# Side-chain swaps in a nanobody against an Evansella helix-turn-helix protein

The target was a helix-turn-helix protein from Evansella.

Target sequence: MNTKPVLNFSLGKIIRLRRVSKGMKQETLAELADIDVSYISEIETGKRNPTYNVLYHLARALDTYPSEISKEVELDVYDKLEKHS

Starting nanobody, numbered sequentially along the chain: QVQLQESGGGLVQAGGSLRLSCTTSGLTFSDTELSWFRQAPGEEREFVGAIFSDSGITDYADSVKGRFTISRDNAKNTFYLQMNSLKTEDTAVYYCAAFDYGENGDPDEYDYWGQGTQVTVSS

Here is the predicted structure of the unmutated complex.
């Protein structure tokens, strides 16, 4: 069963890592990004796929760029996906 | 139960190198974020860097980028912090921590922490 939950899960891990590396609570990120805290929680657990607009606001709140987050996701998943077909 | 234990701390001259180890037990090494923190006296704990156990992707605090490297050996349930070009401001107690993405813990916290190992950098 080859679905794309791998991408959503990887994105959520990287957003959480960037957030906790700054000592930031989910409520704080939600406030800075103008997004509901439940949406942040769903993104971080891979249950929600954010739009590009939401990703941009998250990246700004984390003092980074959507391109840097996307690059880390690609690196996180490419080894897994390439090695199995 | 899950246990983390740091080793390898000590006294080192500025400009020197030191390698810390964190040995884990009871932790499944899939979908786990393995992290290093440090705390100087009177300061809050500060993120140093992390590695995803499955992919090996790393992230580092700006203050240590280019000087510190995290690696892991999943077969030995151990991950490492290689510290090069050490400065006196790197003096701190270093902690390893783990977050298991498969658990429903507090997302603002790490699930498991070690007891810490002292690193002292003398000028």
């Amino acid at each position: 069963m080859n679905t794309k939950p791998v991408l959503n899960f990887s994105l959520g891990k990287i957003i959480r890592l960037r957030r906790v590396s700054k000592g930031m609570k989910q409520e704080t990120l939600a406030e800075l990004a103008d997004i509901d805290v439940s949406y942040i929680s769903e993104i971080e657990t891979g249950k929600r796929n954010p739009t590009y607009n939401v990703l941009y606001h998250l990246a700004r709140a984390l003092d980074t760029y959507p391109s840097e987050i996307s690059k880390e996701v690609e690196l996180d998943v490419y080894d897994k996906l390439e090695k199995h077909s | 139960q899950v246990q983390l234990q740091e080793s390898g701390g000590g006294l080192v001259q500025a400009g020197g190198s030191l390698r810390l180890s964190c040995t884990t037990s009871g932790l499944t090494f899939s979908d786990t974020e393995l992290s290093w923190f440090r705390q100087a006296p009177g300061e809050e704990r500060e993120f140093v860097g992390a590695i995803f156990s499955d992919s090996g992707i790393t992230d580092y605090a700006d203050s240590v980028k280019g000087r510190f490297t995290i690696s892991r050996d999943n077969a030995k349930n151990t991950f490492y912090l290689q510290m090069n070009s050490l400065k006196t401001e790197d003096t701190a107690v270093y902690y390893c921590a783990a977050f298991d993405y498969g658990e429903n813990g507090d997302p603002d916290e790490y699930d498991y922490w070690g007891q810490g190992t002292q690193v002292t950098v003398s000028s």

All structures, and the effect of each sequence change, were computed with a predictive model rather than measured.

## 1. F52L

Evaluation of F52L, in CDR2 of the binder, suggested better predicted binding. The phenylalanine had lain against target K13, I14, L17 and D76, whereas leucine touched only K13 and L17. Binder D31 gained a salt bridge to target K13 and binder I57 reached target I14, although a few contacts were lost, including the hydrogen bond from binder S55 to target D76. The smaller hydrophobic side chain may have let its neighbours settle more favourably. This variant became the parent sequence.

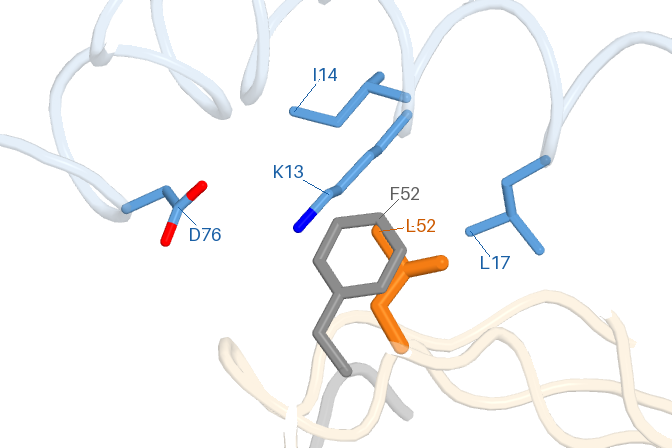
F52L beside target K13, I14, L17 and D76, with the old side chain in gray, the new one in orange and target residues in blue. Only one of the repeated predictions is pictured each time, with dashes for its possible hydrogen bonds; the text follows the consensus of the predictions, so the two can differ.

## 2. D59Y and F99T

Predicted affinity for the D59Y/F99T variant stayed about the same. In CDR2, tyrosine gave up the aspartate's salt bridge to target R18 and hydrogen bond to S21, but hydrogen-bonded to target E72. In CDR3, threonine lost the phenylalanine's packing against target R16. The pose also shifted, so gains and losses may have cancelled. Neither swap was kept.

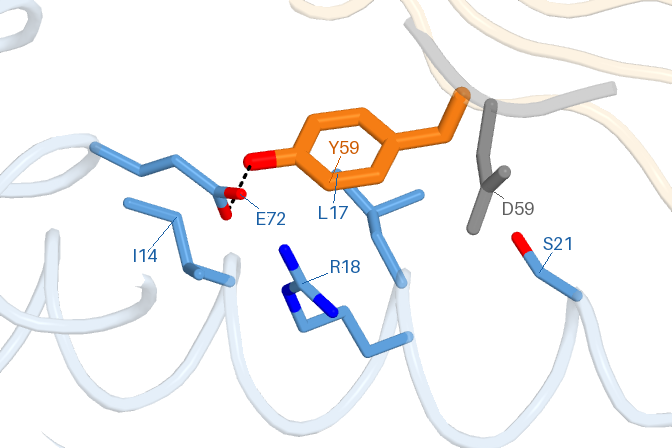
D59Y with target I14, L17, R18, S21 and E72.

## 3. I57Y and Y101A

If tested, I57Y with Y101A would be expected to fall far behind the parent sequence. Tyrosine at CDR2 position 57 exchanged contact with target I14 for L17 and added a hydrogen bond to E72, while binder D59 lost its salt bridge to target R18. Alanine at CDR3 position 101 no longer reached target K13. Either the disturbance in CDR2 or the missing ring could have been responsible, and both swaps were discarded.

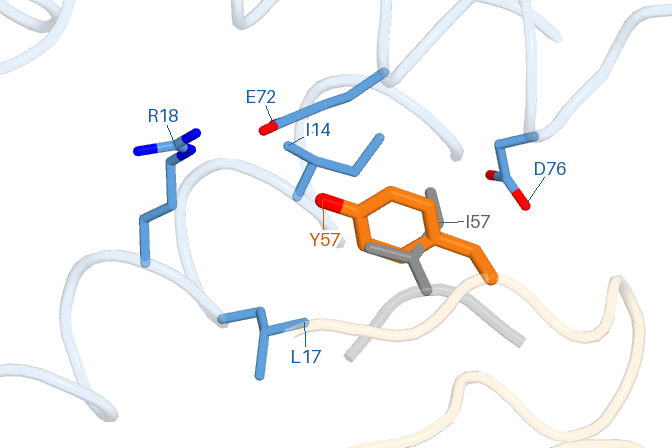
I57Y among target I14, L17, R18, E72 and D76.

## 4. Y101F and E109G

The Y101F/E109G variant looked like a better binder than the parent sequence in the prediction. Tyrosine 101 had rested on target K13; phenylalanine rested on both K13 and R16, whose long aliphatic stems suit a nonpolar ring. Glycine 109, also in CDR3, preserved the backbone hydrogen bond to target R16, which needs no side chain. Binder L52 also gained contact with target I14. The contributions of the two swaps could not be separated, and both joined F52L in the parent sequence.

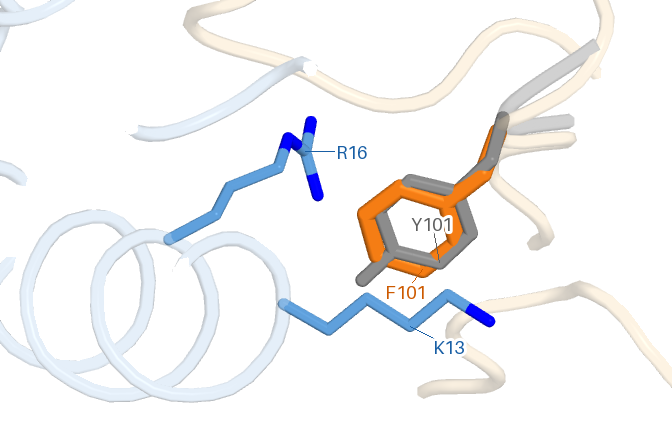
Y101F next to target K13 and R16.

## 5. P107A

With P107A in CDR3, the binder was predicted to be on par with the parent sequence. Like proline, alanine hydrogen-bonded through its backbone to target R16 and R19 and lay against Q26. The proline ring therefore seemed dispensable for presenting this stretch of main chain. With no gain, the swap was not adopted.

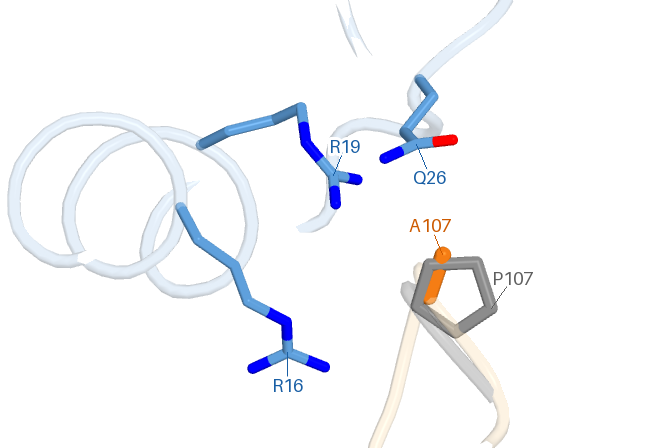
P107A with target R16, R19 and Q26.

## 6. P107K and Y110W

Assessment of P107K with Y110W pointed to poorer predicted binding. Lysine retained the contacts of position 107 and added a hydrogen bond to target S41, while tryptophan covered target V20 as tyrosine had. These contacts did not explain the decline. A positive charge near two target arginines, or the larger ring at 110, might have carried a cost. The parent sequence was retained.

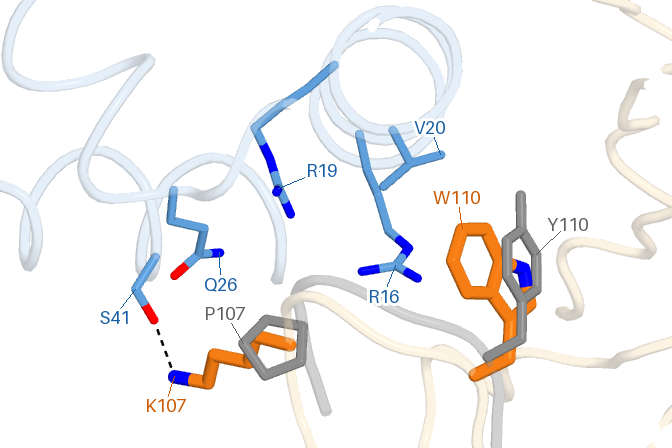
P107K and Y110W with target R16, R19, V20, Q26 and S41.

## 7. F101H and Y110L

Predicted affinity for the F101H/Y110L variant dropped sharply. Histidine still met target K13 and R16 and also touched F9, but leucine lost the tyrosine's hold on target V20, and binder L52 parted from target I14. A more polar ring at 101, the uncovered valine, or both may have weakened the nonpolar packing. The pair was rejected.

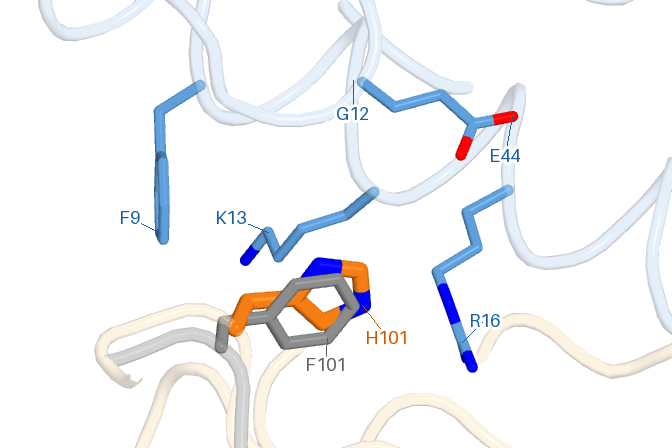
F101H among target F9, G12, K13, R16 and E44.

## 8. D59L

In a test, D59L would be expected to come out level with the parent sequence. Leucine stayed against target L17 and R18 but lacked the aspartate's salt bridge to R18 and contact with S21. The backbone hydrogen bond from binder T58 to target R18 and the salt bridge from binder D54 to target K80 also disappeared. Hydrophobic packing may have compensated, and as with D59Y, a charge at 59 appeared optional. The parent sequence kept its aspartate.

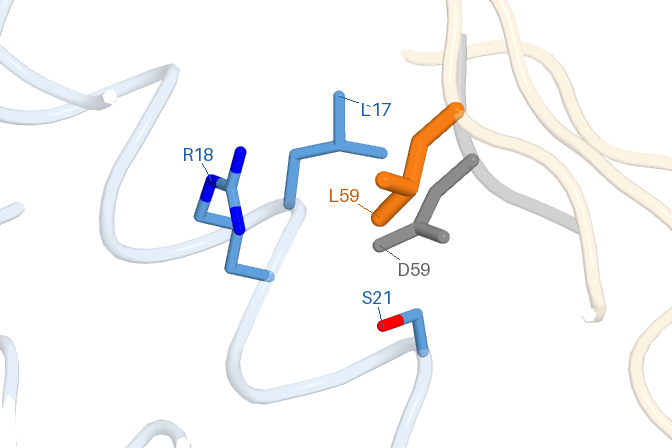
D59L beside target L17, R18 and S21.

## 9. S55D and F101R

The S55D/F101R variant was modelled as a far worse binder than the parent sequence. Serine 55, in CDR2, had rested against target D76; aspartate formed a salt bridge to target K13 but brought a like charge close to D76. Arginine 101 left target K13 and R16 and only grazed F9, and binder Y110 lost target V20. Both swaps placed charge near target residues of the same sign, a plausible cause of the loss, and neither was carried forward.

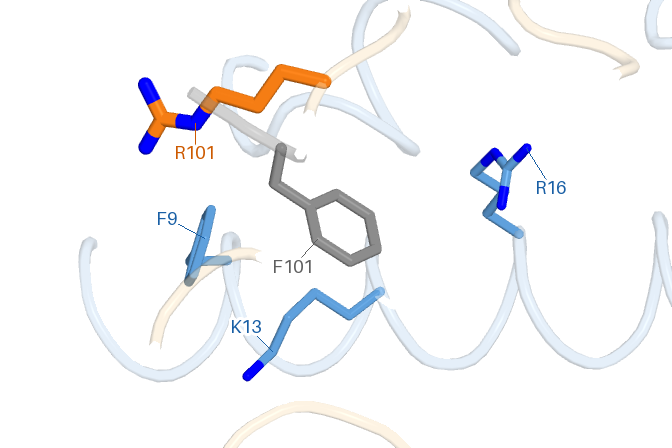
F101R with target F9, K13 and R16.

## 10. F99M and F101W

F99M with F101W gave what was predicted to be a much poorer binder than the parent sequence. Methionine still lay against target R16, and tryptophan against K13 and R16, as the phenylalanines had. Elsewhere, binder D31, L52 and T58 lost their respective contacts with target K13, I14 and R18. The bulkier indole may have displaced the other loops, although a role for methionine could not be excluded. Both swaps were dropped.

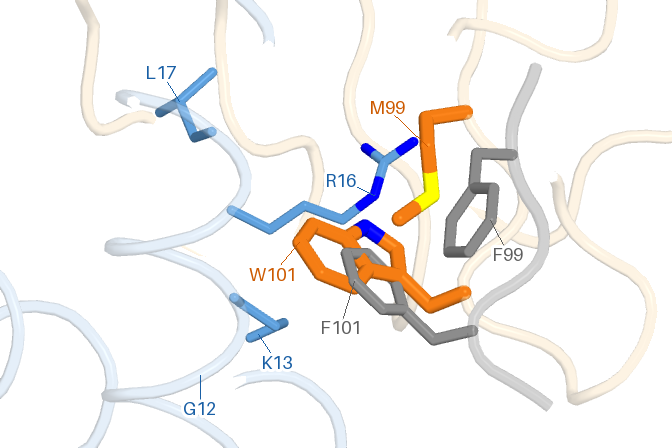
F101W and F99M with target G12, K13, R16 and L17.

## 11. F99S

Modelling F99S alone suggested poorer binding. Serine replaced the ring's packing against target R16 with a hydrogen bond, which apparently did not make up for the lost surface. Threonine had removed this packing without a net penalty, but only alongside D59Y and in a shifted pose, so the value of the ring may depend on context. F99 remained in the parent sequence.

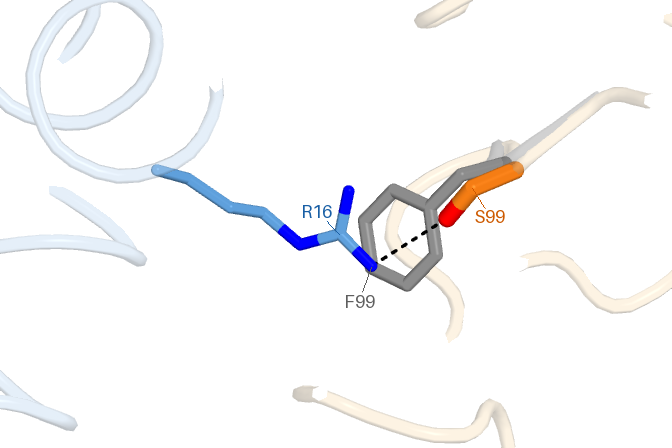
F99S next to target R16.

## 12. F101L and G109S

Predicted affinity for the F101L/G109S variant fell steeply. Leucine held target K13 but not R16, and binder D31 lost its salt bridge to K13. Serine made the same backbone hydrogen bond to target R16 as glycine. The visible losses thus centred on position 101, where leucine may have lacked the flat face needed to span both side chains, though the serine could also have contributed. The variant was set aside.

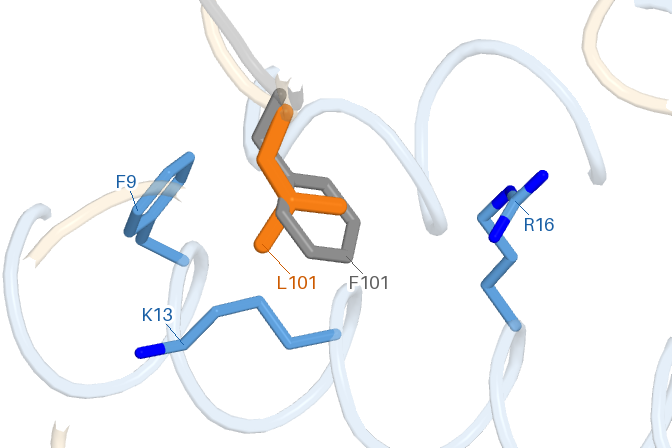
F101L, from the variant with G109S, beside target F9, K13 and R16.

## 13. A50V and F101L

Were A50V with F101L tested, it would be expected to trail the parent sequence by a wide margin. Valine at CDR2 position 50 packed against target L17, which alanine had only brushed, but binder E33 lost its own contact with L17. Leucine 101 touched target F9 and K13 and again missed R16, while the D31 salt bridge again broke. A second large decline with a different partner strengthened the suspicion against F101L without isolating it. The parent sequence was unchanged.

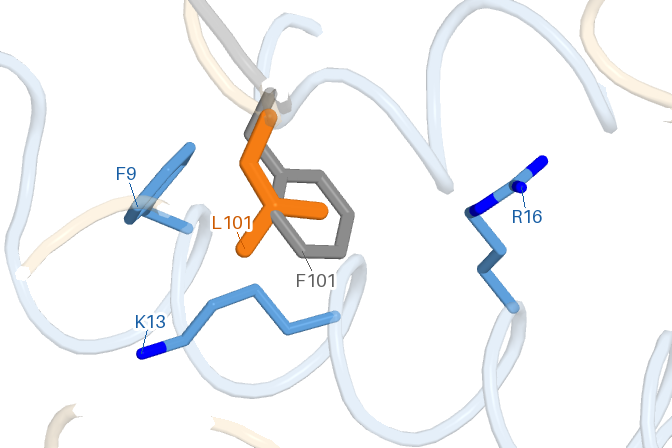
F101L, from the variant with A50V, beside target F9, K13 and R16.

## 14. A50K and D54E

The A50K/D54E variant appeared in the prediction to be a far worse binder than the parent sequence. Alanine 50 had sat at the edge of target L17, and aspartate 54, also in CDR2, had formed a salt bridge with target K80 near the like-charged D76. The variant could not be placed reliably on the target, so its contacts were unknown. A long, charged lysine might fit poorly beside L17, but this remained conjecture. Neither swap was retained.

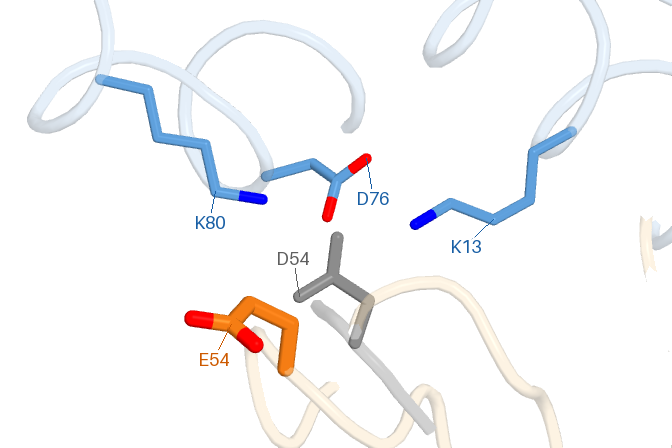
D54E with target K13, D76 and K80.

## 15. D54S and T58Q

With D54S and T58Q, the binder was computed to be roughly the equal of the parent sequence. Serine made only slight contact with target K13, removing both the attraction to K80 and the repulsion from D76, which may have offset each other. Glutamine at CDR2 position 58 preserved the threonine's backbone hydrogen bond to target R18. The swaps were not taken up.

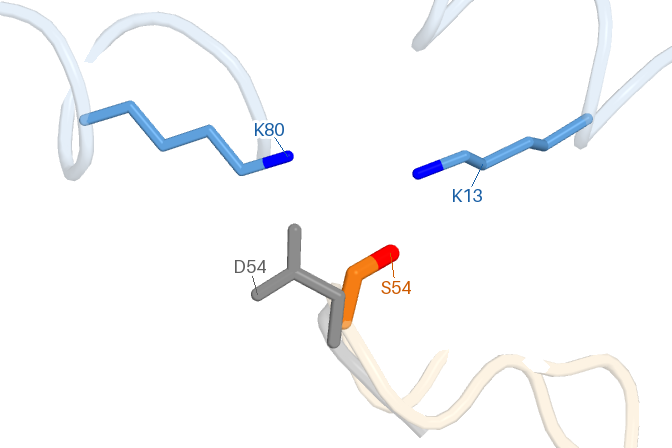
D54S near target K13 and K80.

## 16. F99L and F101W

Evaluation of F99L with F101W indicated much poorer predicted binding. Leucine maintained contact with target R16, and tryptophan touched F9 as well as K13 and R16. As in the earlier tryptophan variant, binder D31 lost target K13 and binder L52 lost target I14; binder E33 also lost target L17. The repetition was consistent with an oversized ring at 101, although both variants also lacked F99. The swaps were discarded.

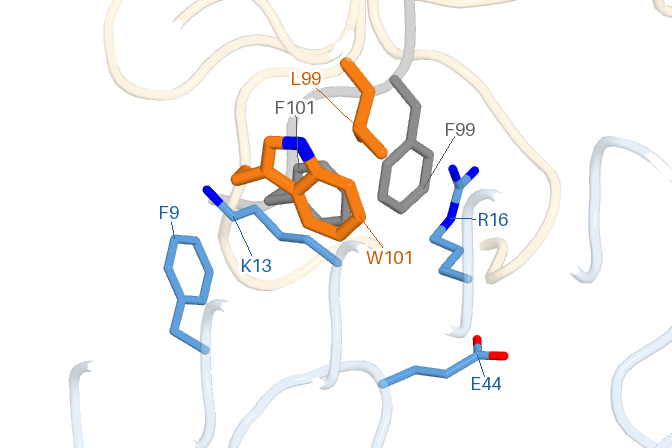
F101W and F99L with target F9, K13, R16 and E44.

## The final design and the preferences of the target

The best design was variant 4, carrying F52L, Y101F and E109G. It was predicted to bind far better than the starting nanobody, with a confidently modelled interface.

Final sequence: QVQLQESGGGLVQAGGSLRLSCTTSGLTFSDTELSWFRQAPGEEREFVGAILSDSGITDYADSVKGRFTISRDNAKNTFYLQMNSLKTEDTAVYYCAAFDFGENGDPDGYDYWGQGTQVTVSS

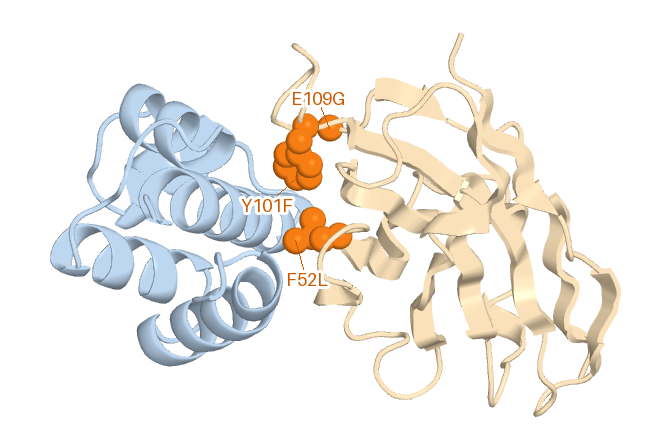
The final complex, with the target in pale blue, the binder in pale orange and the side chains that differ from the start as orange spheres.

The predictions favoured nonpolar packing along the target helix from K13 to S21. Leucine was preferred to phenylalanine at binder position 52, against target K13, I14 and L17. Phenylalanine suited position 99, against target R16, and position 101, across K13 and R16, while binder Y110 covered target V20. Around this core, acidic binder residues D31, E33 and D108 paired with target K13, R16 and R19, respectively, although they were never varied.

Binder positions 58, 107 and 109 hydrogen-bonded through the backbone, with proline or alanine serving at 107 and glycine at 109 in the best design. Positions 54 and 59 appeared not to need their salt bridges.

The predictions argued most consistently against anything but phenylalanine or tyrosine at 101: every variant with alanine, histidine, arginine, leucine or tryptophan there fared far worse, though each carried a second swap. They also disfavoured serine at 99 and, less certainly, larger residues at 50 or 57, replacement of Y110, and added charges beside like charges on the target.